Target, the small ribosomal subunit protein eS24 from Hadesarchaea archaeon: MEIRVVERKENPLVGREEIRFEVLHPGEATPSRQAVRSQLASLLGAEEDLLVILRLRTHQGSSTTLGLAHLYRSPEILSKFAPKHLLQRGVKKEEGEKKEEKKEGGEKGGEG

Starting design, a 79-residue minibinder: SLWERVDNMTLEEFRDQLSPEYEYIDERRLRKLRRIFRKLKKEGKKGVYKDIEKLAGDPEMRQFFKNVVDVFYDLAQQQ

This is the structural model for those sequences.
């Protein structure tokens, strides 16, 4: 696969860069989020741990995937602003059973 | 400086910097948030926390604005 950065702009109020990119993968399935993260971080010369892939979208039948990523200035800033579900893949679920019937809601403070 | 960038932002520029996390903030609150940033320079982070509590009734929004203020202040102080 090949990655092409389409737009890279700075957001100083939240301490990050916002990156729109394309993944070209002719003859291949849509690449995994982790494969994109690793290669995009290398392309940007950035720490993979500071890069969050927010969105990957492939049109049906397309060999191009459109993506949106945020690159944070530090792990502290990343922990404050990155969506928690993108940071907690695989680890949070091993915490056990949080009371298997709580579903509560989405209001706030809800699980958060 | 980052302080000068914030002082020179229009309301729309300020809104754009908060997007997509909070792009639907109304104009009245956005003006108050911008004034909080001007006060932040003079009073420091702790000097504006009560203003943030008054600005947002929702705990998630309060935490977001507190994070924005904390991060921006720390970055601006490094300049």
């Amino acid at each position: 696969m090949e990655i092409r950065v389409v737009e890279r702009k700075e957001n100083p109020l939240v301490g990050r860069e916002e990156i729109r990119f394309e993944v070209l993968h002719p003859g291949e399935a849509t690449p995994s989020r982790q494969a994109v993260r690793s290669q995009l971080a290398s392309l940007l010369g950035a720490e993979e741990d500071l890069l969050v892939i927010l969105r990957l979208r492939t049109h049906q039948g397309s060999s191009t995937t459109l993506g949106l990523a945020h690159l944070y200035r530090s792990p502290e800033i990343l922990s404050k602003f990155a969506p928690k579900h993108l940071l907690q893949r695989g680890v949070k679920k091993e915490e056990g059973e949080k009371k298997e019937e709580k579903k509560e809601g989405g209001e706030k403070g809800g699980e958060g | 400086s980052l302080w000068e960038r914030v002082d020179n932002m229009t309301l729309e520029e300020f809104r754009d910097q908060l997007s997509p996390e909070y792009e639907y903030i109304d104009e009245r609150r956005l003006r108050k948030l911008r004034r909080i940033f001007r006060k932040l320079k003079k009073e420091g982070k702790k000097g504006v926390y009560k203003d943030i509590e008054k600005l947002a009734g929702d705990p998630e929004m309060r935490q977001f604005f507190k994070n924005v203020v904390d991060v921006f202040y720390d970055l601006a102080q490094q300049q």

In the starting complex, binder Phe14, Gln17, Phe37, Val68 and Phe72 gather around Leu13, in a target loop. Binder helix 5 also lies against target Arg73 and a helical patch made of Ile77, Lys80 and Phe81. Binder Arg5 and Glu21 form salt bridges with target Glu10 and Arg16, respectively.

All structures and outcomes here reflect a computational prediction of the interface, and none comes from a laboratory measurement. Each candidate adds mutations to the best binder so far, called the reference, and is compared with it.

## Candidate 1: p.Arg5Lys

Binder Arg5, in helix 1, pairs with target Glu10. Replacing it with lysine is predicted to be harmless, and the reference stays. Lysine keeps the positive charge but hardly reaches Glu10, suggesting that the salt bridge contributes little.

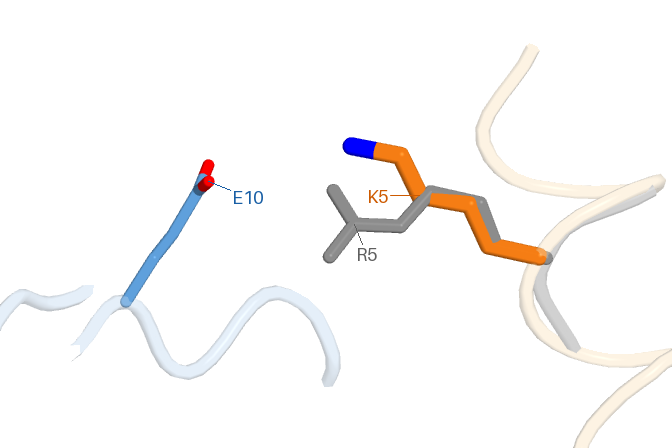
p.Arg5Lys beside target Glu10, with the old binder overlaid on the new pose, the old side chain gray, the new one orange and the target blue. Dashes in these pictures mark polar contacts in a single prediction; the description keeps to bonds found in a majority of the models.

## Candidate 2: p.Phe72Leu

Binder Phe72, in helix 5, rests on target Leu13. With leucine here, the candidate is equivalent by the score and is not retained. Leucine also meets Leu13, so a smaller hydrophobic group appears sufficient.

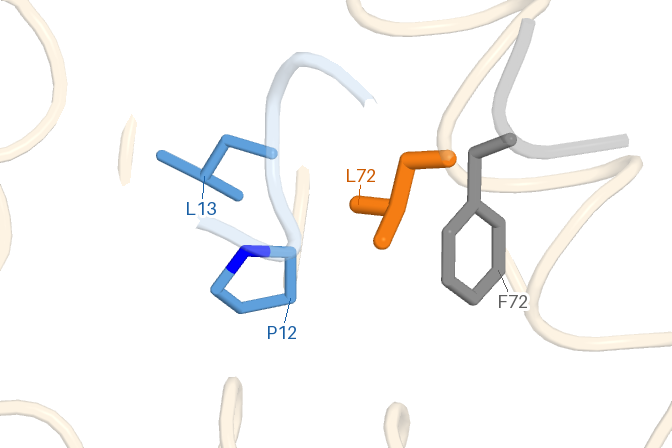
p.Phe72Leu with target Pro12 and Leu13.

## Candidate 3: p.Arg5Ile and p.Phe64Gln

These mutations replace the binder's Arg5, paired with target Glu10, and its helix 5 Phe64, which lies against target Phe81. The modelled interface holds level, and neither is kept. Neither new side chain makes a lasting target contact, implying that both original interactions are dispensable here.

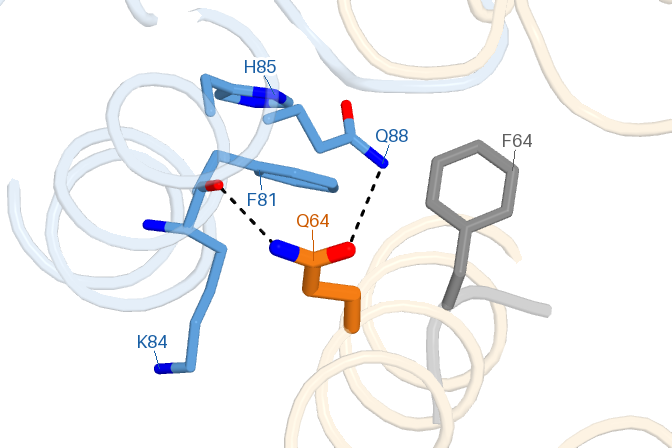
p.Phe64Gln with target Phe81, Lys84, His85 and Gln88.

## Candidate 4: p.Asp7Glu

Binder Asp7, in helix 1, has no consistent partner on the target. Lengthening it to glutamate leaves predicted binding about the same, and the reference stands. The charge is conserved and the side chain remains unengaged, which probably explains the tolerance.

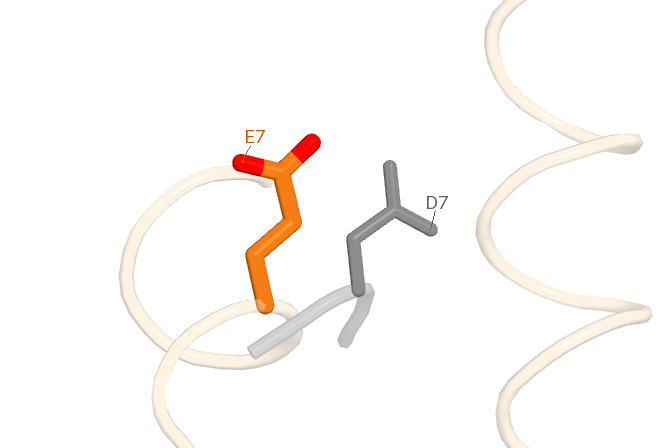
p.Asp7Glu, with no target residue near enough to draw.

## Candidate 5: p.Gln17Asn

Binder Gln17, in helix 2, makes a backbone hydrogen bond with target Asn11 and contacts Asn11, Pro12 and Leu13. Shortening it to asparagine is predicted to improve binding, and this candidate becomes the reference. Asn17 keeps those interactions except with Pro12, which binder Arg5 and Met9 now touch. The shorter amide may let neighboring side chains settle around the target loop.

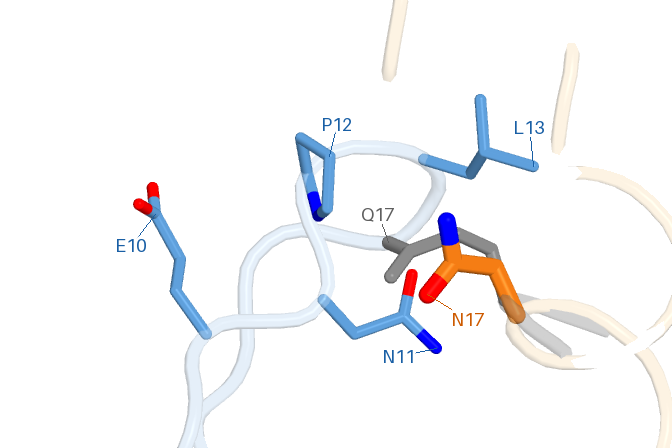
p.Gln17Asn with target Glu10 through Leu13, the old binder overlaid on the new pose.

## Candidate 6: p.Val71Leu

Binder Val71, in helix 5, sits among target Val14, Ile77 and Phe81. With leucine, the modelled interface deteriorates sharply, and the mutation is discarded. The binder can no longer be placed reliably. A plausible inference is that the space fits compact valine too closely to admit a longer side chain, even a hydrophobic one.

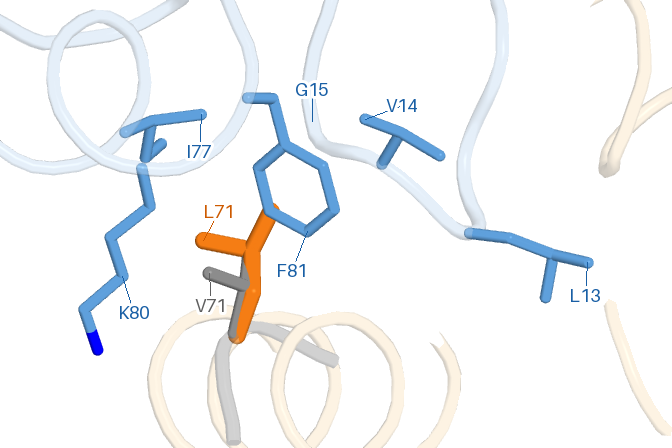
p.Val71Leu among target residues including Val14, Ile77, Lys80 and Phe81.

## Candidate 7: p.Leu2Glu

Binder Leu2, in helix 1, only grazes target Pro12. The glutamate candidate is inferior by the score and is dropped. Its carboxylate lies near target Glu10, so repulsion may outweigh a contact gained between binder Val68 and target Leu13.

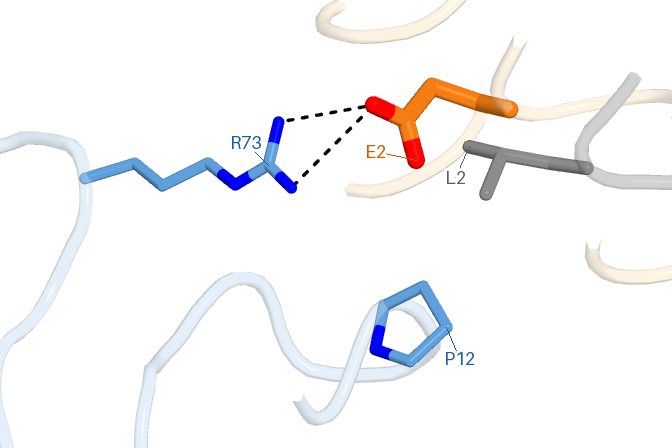
p.Leu2Glu with target Pro12 and Arg73.

## Candidate 8: p.Glu23Gly and p.Leu75His

Binder Glu23 lies in a loop without stable target contacts, while Leu75 in helix 5 leans on target Arg73. Together the mutations are predicted to be harmless, but they are not carried forward. His75 keeps the packing and adds a hydrogen bond to Arg73, with no evident net benefit to the pair.

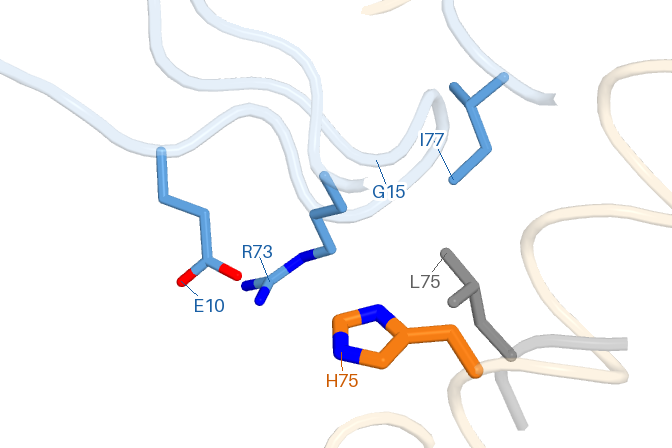
p.Leu75His with target Glu10, Gly15, Arg73 and Ile77.

## Candidate 9: p.Glu23Pro and p.Asp26Ser

Neither of the binder's loop residues Glu23 and Asp26 engages the target consistently. The double mutant is superior by the score and becomes the reference. Pro23 and Ser26 are likewise unengaged, and binder Met9 loses target Pro12, so contacts do not explain the gain. A stiffer loop or reduced negative charge might contribute, but neither mutation can be credited alone.

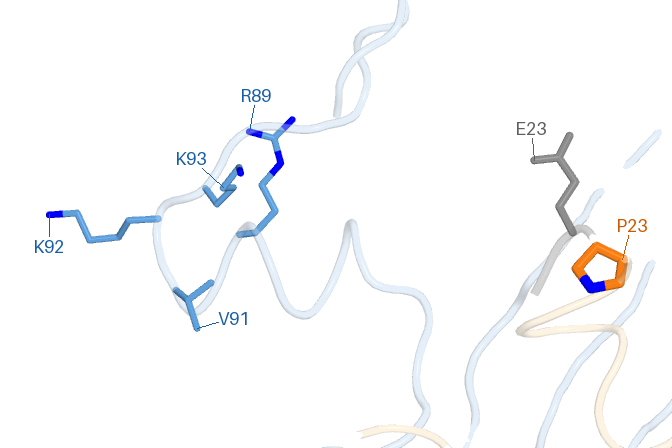
p.Glu23Pro with target Arg89, Val91, Lys92 and Lys93.

## Candidate 10: p.Phe72Tyr

In the reference, binder Phe72 covers target Pro12 and Leu13. Adding a hydroxyl is predicted to impair binding, so phenylalanine stays. Tyr72 only brushes those residues. Elsewhere, binder Met9 shifts from target Leu13 to Pro12, binder Val6 gains Leu13, and binder Leu75 loses target Ile77. The polar tip probably fits poorly in this nonpolar cluster and disturbs its neighbors.

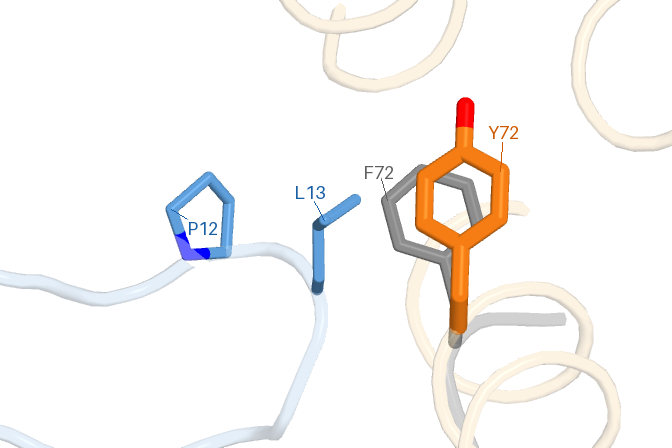
p.Phe72Tyr with target Pro12 and Leu13.

## Candidate 11: p.Leu75Lys

Binder Leu75 contacts target Arg73 and Ile77. Lysine here is predicted to be harmful and is not kept. It forms a salt bridge with target Glu10, but gives up Ile77 and brings a positive charge close to Arg73, which it still touches. Repulsion and lost packing seem to cost more than the new ion pair supplies.

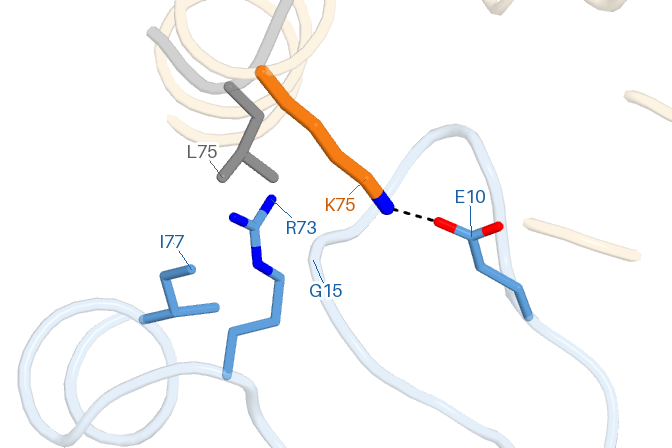
p.Leu75Lys with target Glu10, Gly15, Arg73 and Ile77.

## Candidate 12: p.Arg5Met and p.Phe72Trp

Binder Arg5 pairs with target Glu10 and touches Pro12, while binder Phe72 meets Pro12 and Leu13. The candidate is far inferior by the score and is discarded. No reliable bound arrangement emerges. Crowding by the large indole would fit the earlier tolerance at position 5, although the two mutations are not tested separately.

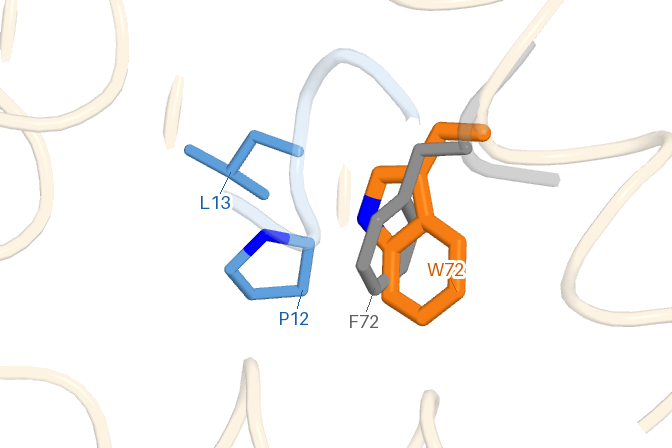
p.Phe72Trp with target Pro12 and Leu13.

## Candidate 13: p.Glu60Arg

Binder Glu60, in helix 5, makes no persistent target contact. Reversing its charge has no clear effect on predicted binding, and the reference remains. Arginine finds no partner either, consistent with a position outside the interface.

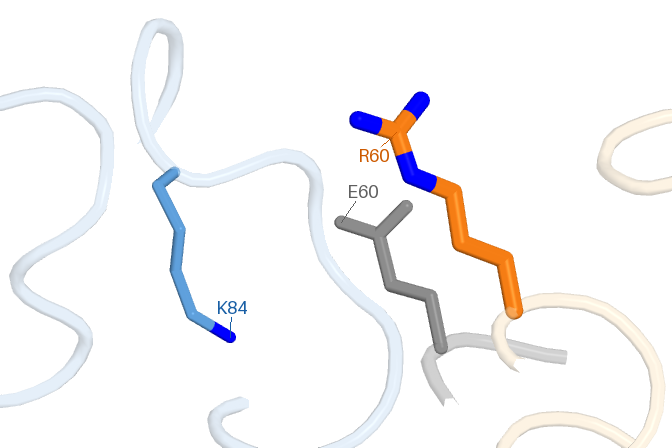
p.Glu60Arg with target Lys84.

## Candidate 14: p.Pro20Phe

Binder Pro20, in helix 2, touches His70 on a target strand. With phenylalanine the modelled interface improves, making this the new reference. The ring retains His70 and also reaches target Leu54 and Leu68. It probably buries hydrophobic strand surface that proline is too small to cover.

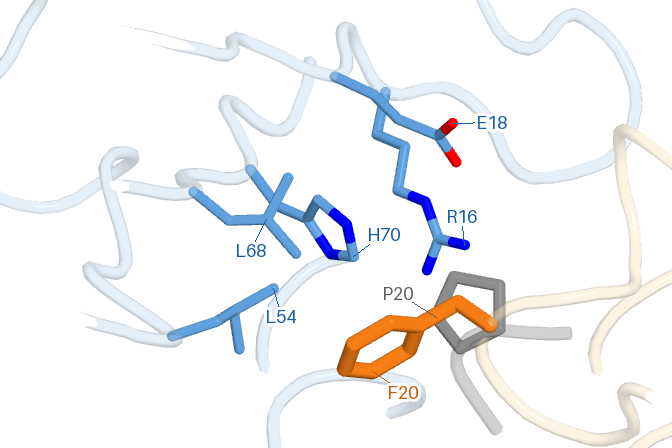
p.Pro20Phe with target Arg16, Glu18, Leu54, Leu68 and His70.

## Candidate 15: p.Arg5Ile

Binder Arg5 still bridges to target Glu10 and rests against Pro12. Isoleucine, now introduced alone, is predicted to be harmless but is not adopted. It preserves only the Pro12 contact, again suggesting that the salt bridge is optional.

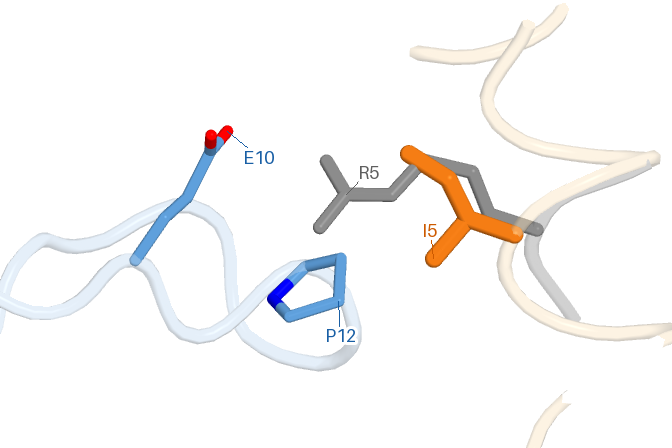
p.Arg5Ile with target Glu10 and Pro12.

## Candidate 16: p.Gln63Arg

Binder Gln63, in helix 5, lacks a regular target partner. The arginine candidate is comparable by the score, so glutamine stays. The added charge also remains unpaired, presumably too distant from the target to matter.

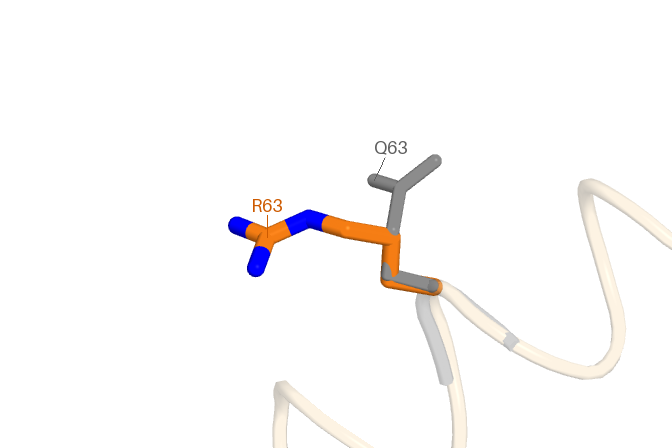
p.Gln63Arg, with no target residue near enough to draw.

## Candidate 17: p.Asn67Met

Binder Asn67, in helix 5, lies against target Lys80 and Phe81. The modelled interface deteriorates with methionine, and the mutation is dropped. Met67 touches the same residues, so the contacts leave the decline unexplained. A small polar side chain may simply suit this spot better than a long, flexible one.

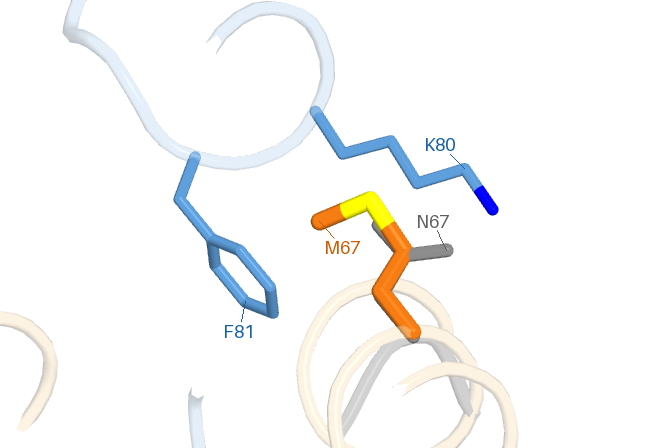
p.Asn67Met with target Lys80 and Phe81, the old binder overlaid on the new pose.

## Candidate 18: p.Asn17Val and p.Phe37Arg

Binder Asn17 has a backbone hydrogen bond with target Asn11 and touches Asn11 and Leu13; binder Phe37, in helix 3, also meets Leu13. The pair of mutations is predicted to impair binding severely and is rejected. Val17 keeps the contacts of asparagine, whereas Arg37 disengages. Binder Met9 and Val68 lose Leu13, and binder Phe72 loses target Pro12. Gains by binder Val6, Asn67 and Val71, with target Leu13, the Lys80 backbone and Val14 respectively, do not compensate. A charge may disrupt the hydrophobic pocket, but valine is also a poor helix former, and the effects cannot be separated.

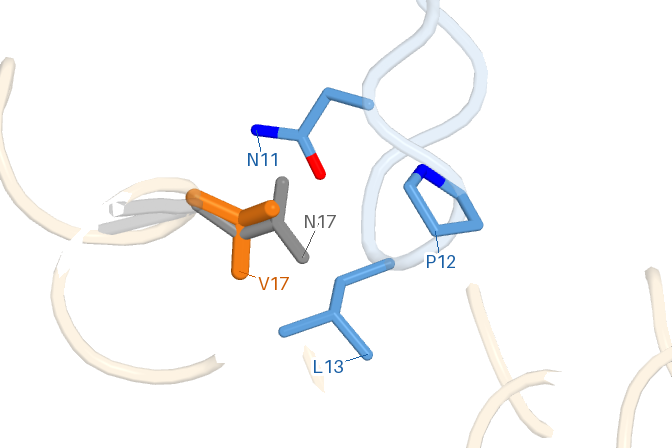
p.Asn17Val with target Asn11, Pro12 and Leu13, the old binder overlaid on the new pose.

## Final design

Candidate 14 is the best overall, carrying p.Gln17Asn, p.Pro20Phe, p.Glu23Pro and p.Asp26Ser. It is far superior to the starting design by the score, and its interface is predicted with confidence.

Final sequence: SLWERVDNMTLEEFRDNLSFEYPYISERRLRKLRRIFRKLKKEGKKGVYKDIEKLAGDPEMRQFFKNVVDVFYDLAQQQ

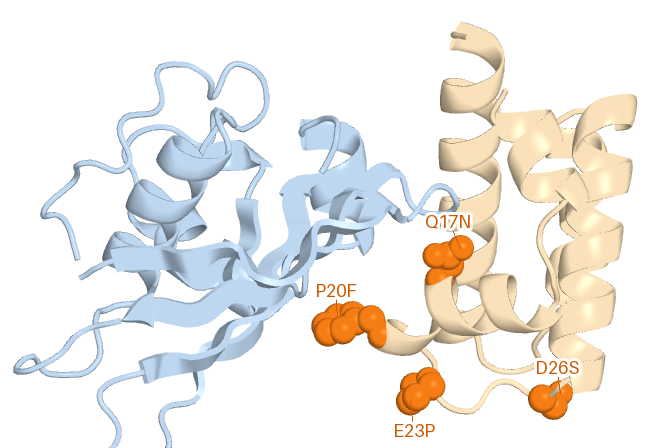
The final complex, with the target pale blue, the binder pale orange and side chains that differ from the start as orange spheres.

## What the predictions favor

The predictions favor a hydrophobic pocket around target Leu13, lined by binder Met9, Phe14, Leu18, Phe37, Val68 and Phe72. Position 72 accepts phenylalanine or leucine, whereas tyrosine is disfavored. Beside the pocket, asparagine is preferred to glutamine at binder position 17, and phenylalanine at position 20 extends the interface over target Leu54, Leu68 and His70.

Against target Arg73, Ile77, Lys80 and Phe81, the modelled preference is for asparagine over methionine at binder position 67, compact valine at 71, and leucine or possibly histidine at 75. Binder Pro23 and Ser26 are favored as a pair despite making no lasting target contact. The binder's Arg5 salt bridge and Phe64 contact appear optional, positions 7, 60 and 63 tolerate the changes tried, and the Glu21 bridge to target Arg16 is present but untested.

The predictions argue against extra length at binder position 71 and against placing like charges together, as with glutamate at 2 near target Glu10 or lysine at 75 near target Arg73. Tryptophan at 72 and arginine at 37 also warrant caution, although each is seen only alongside another mutation.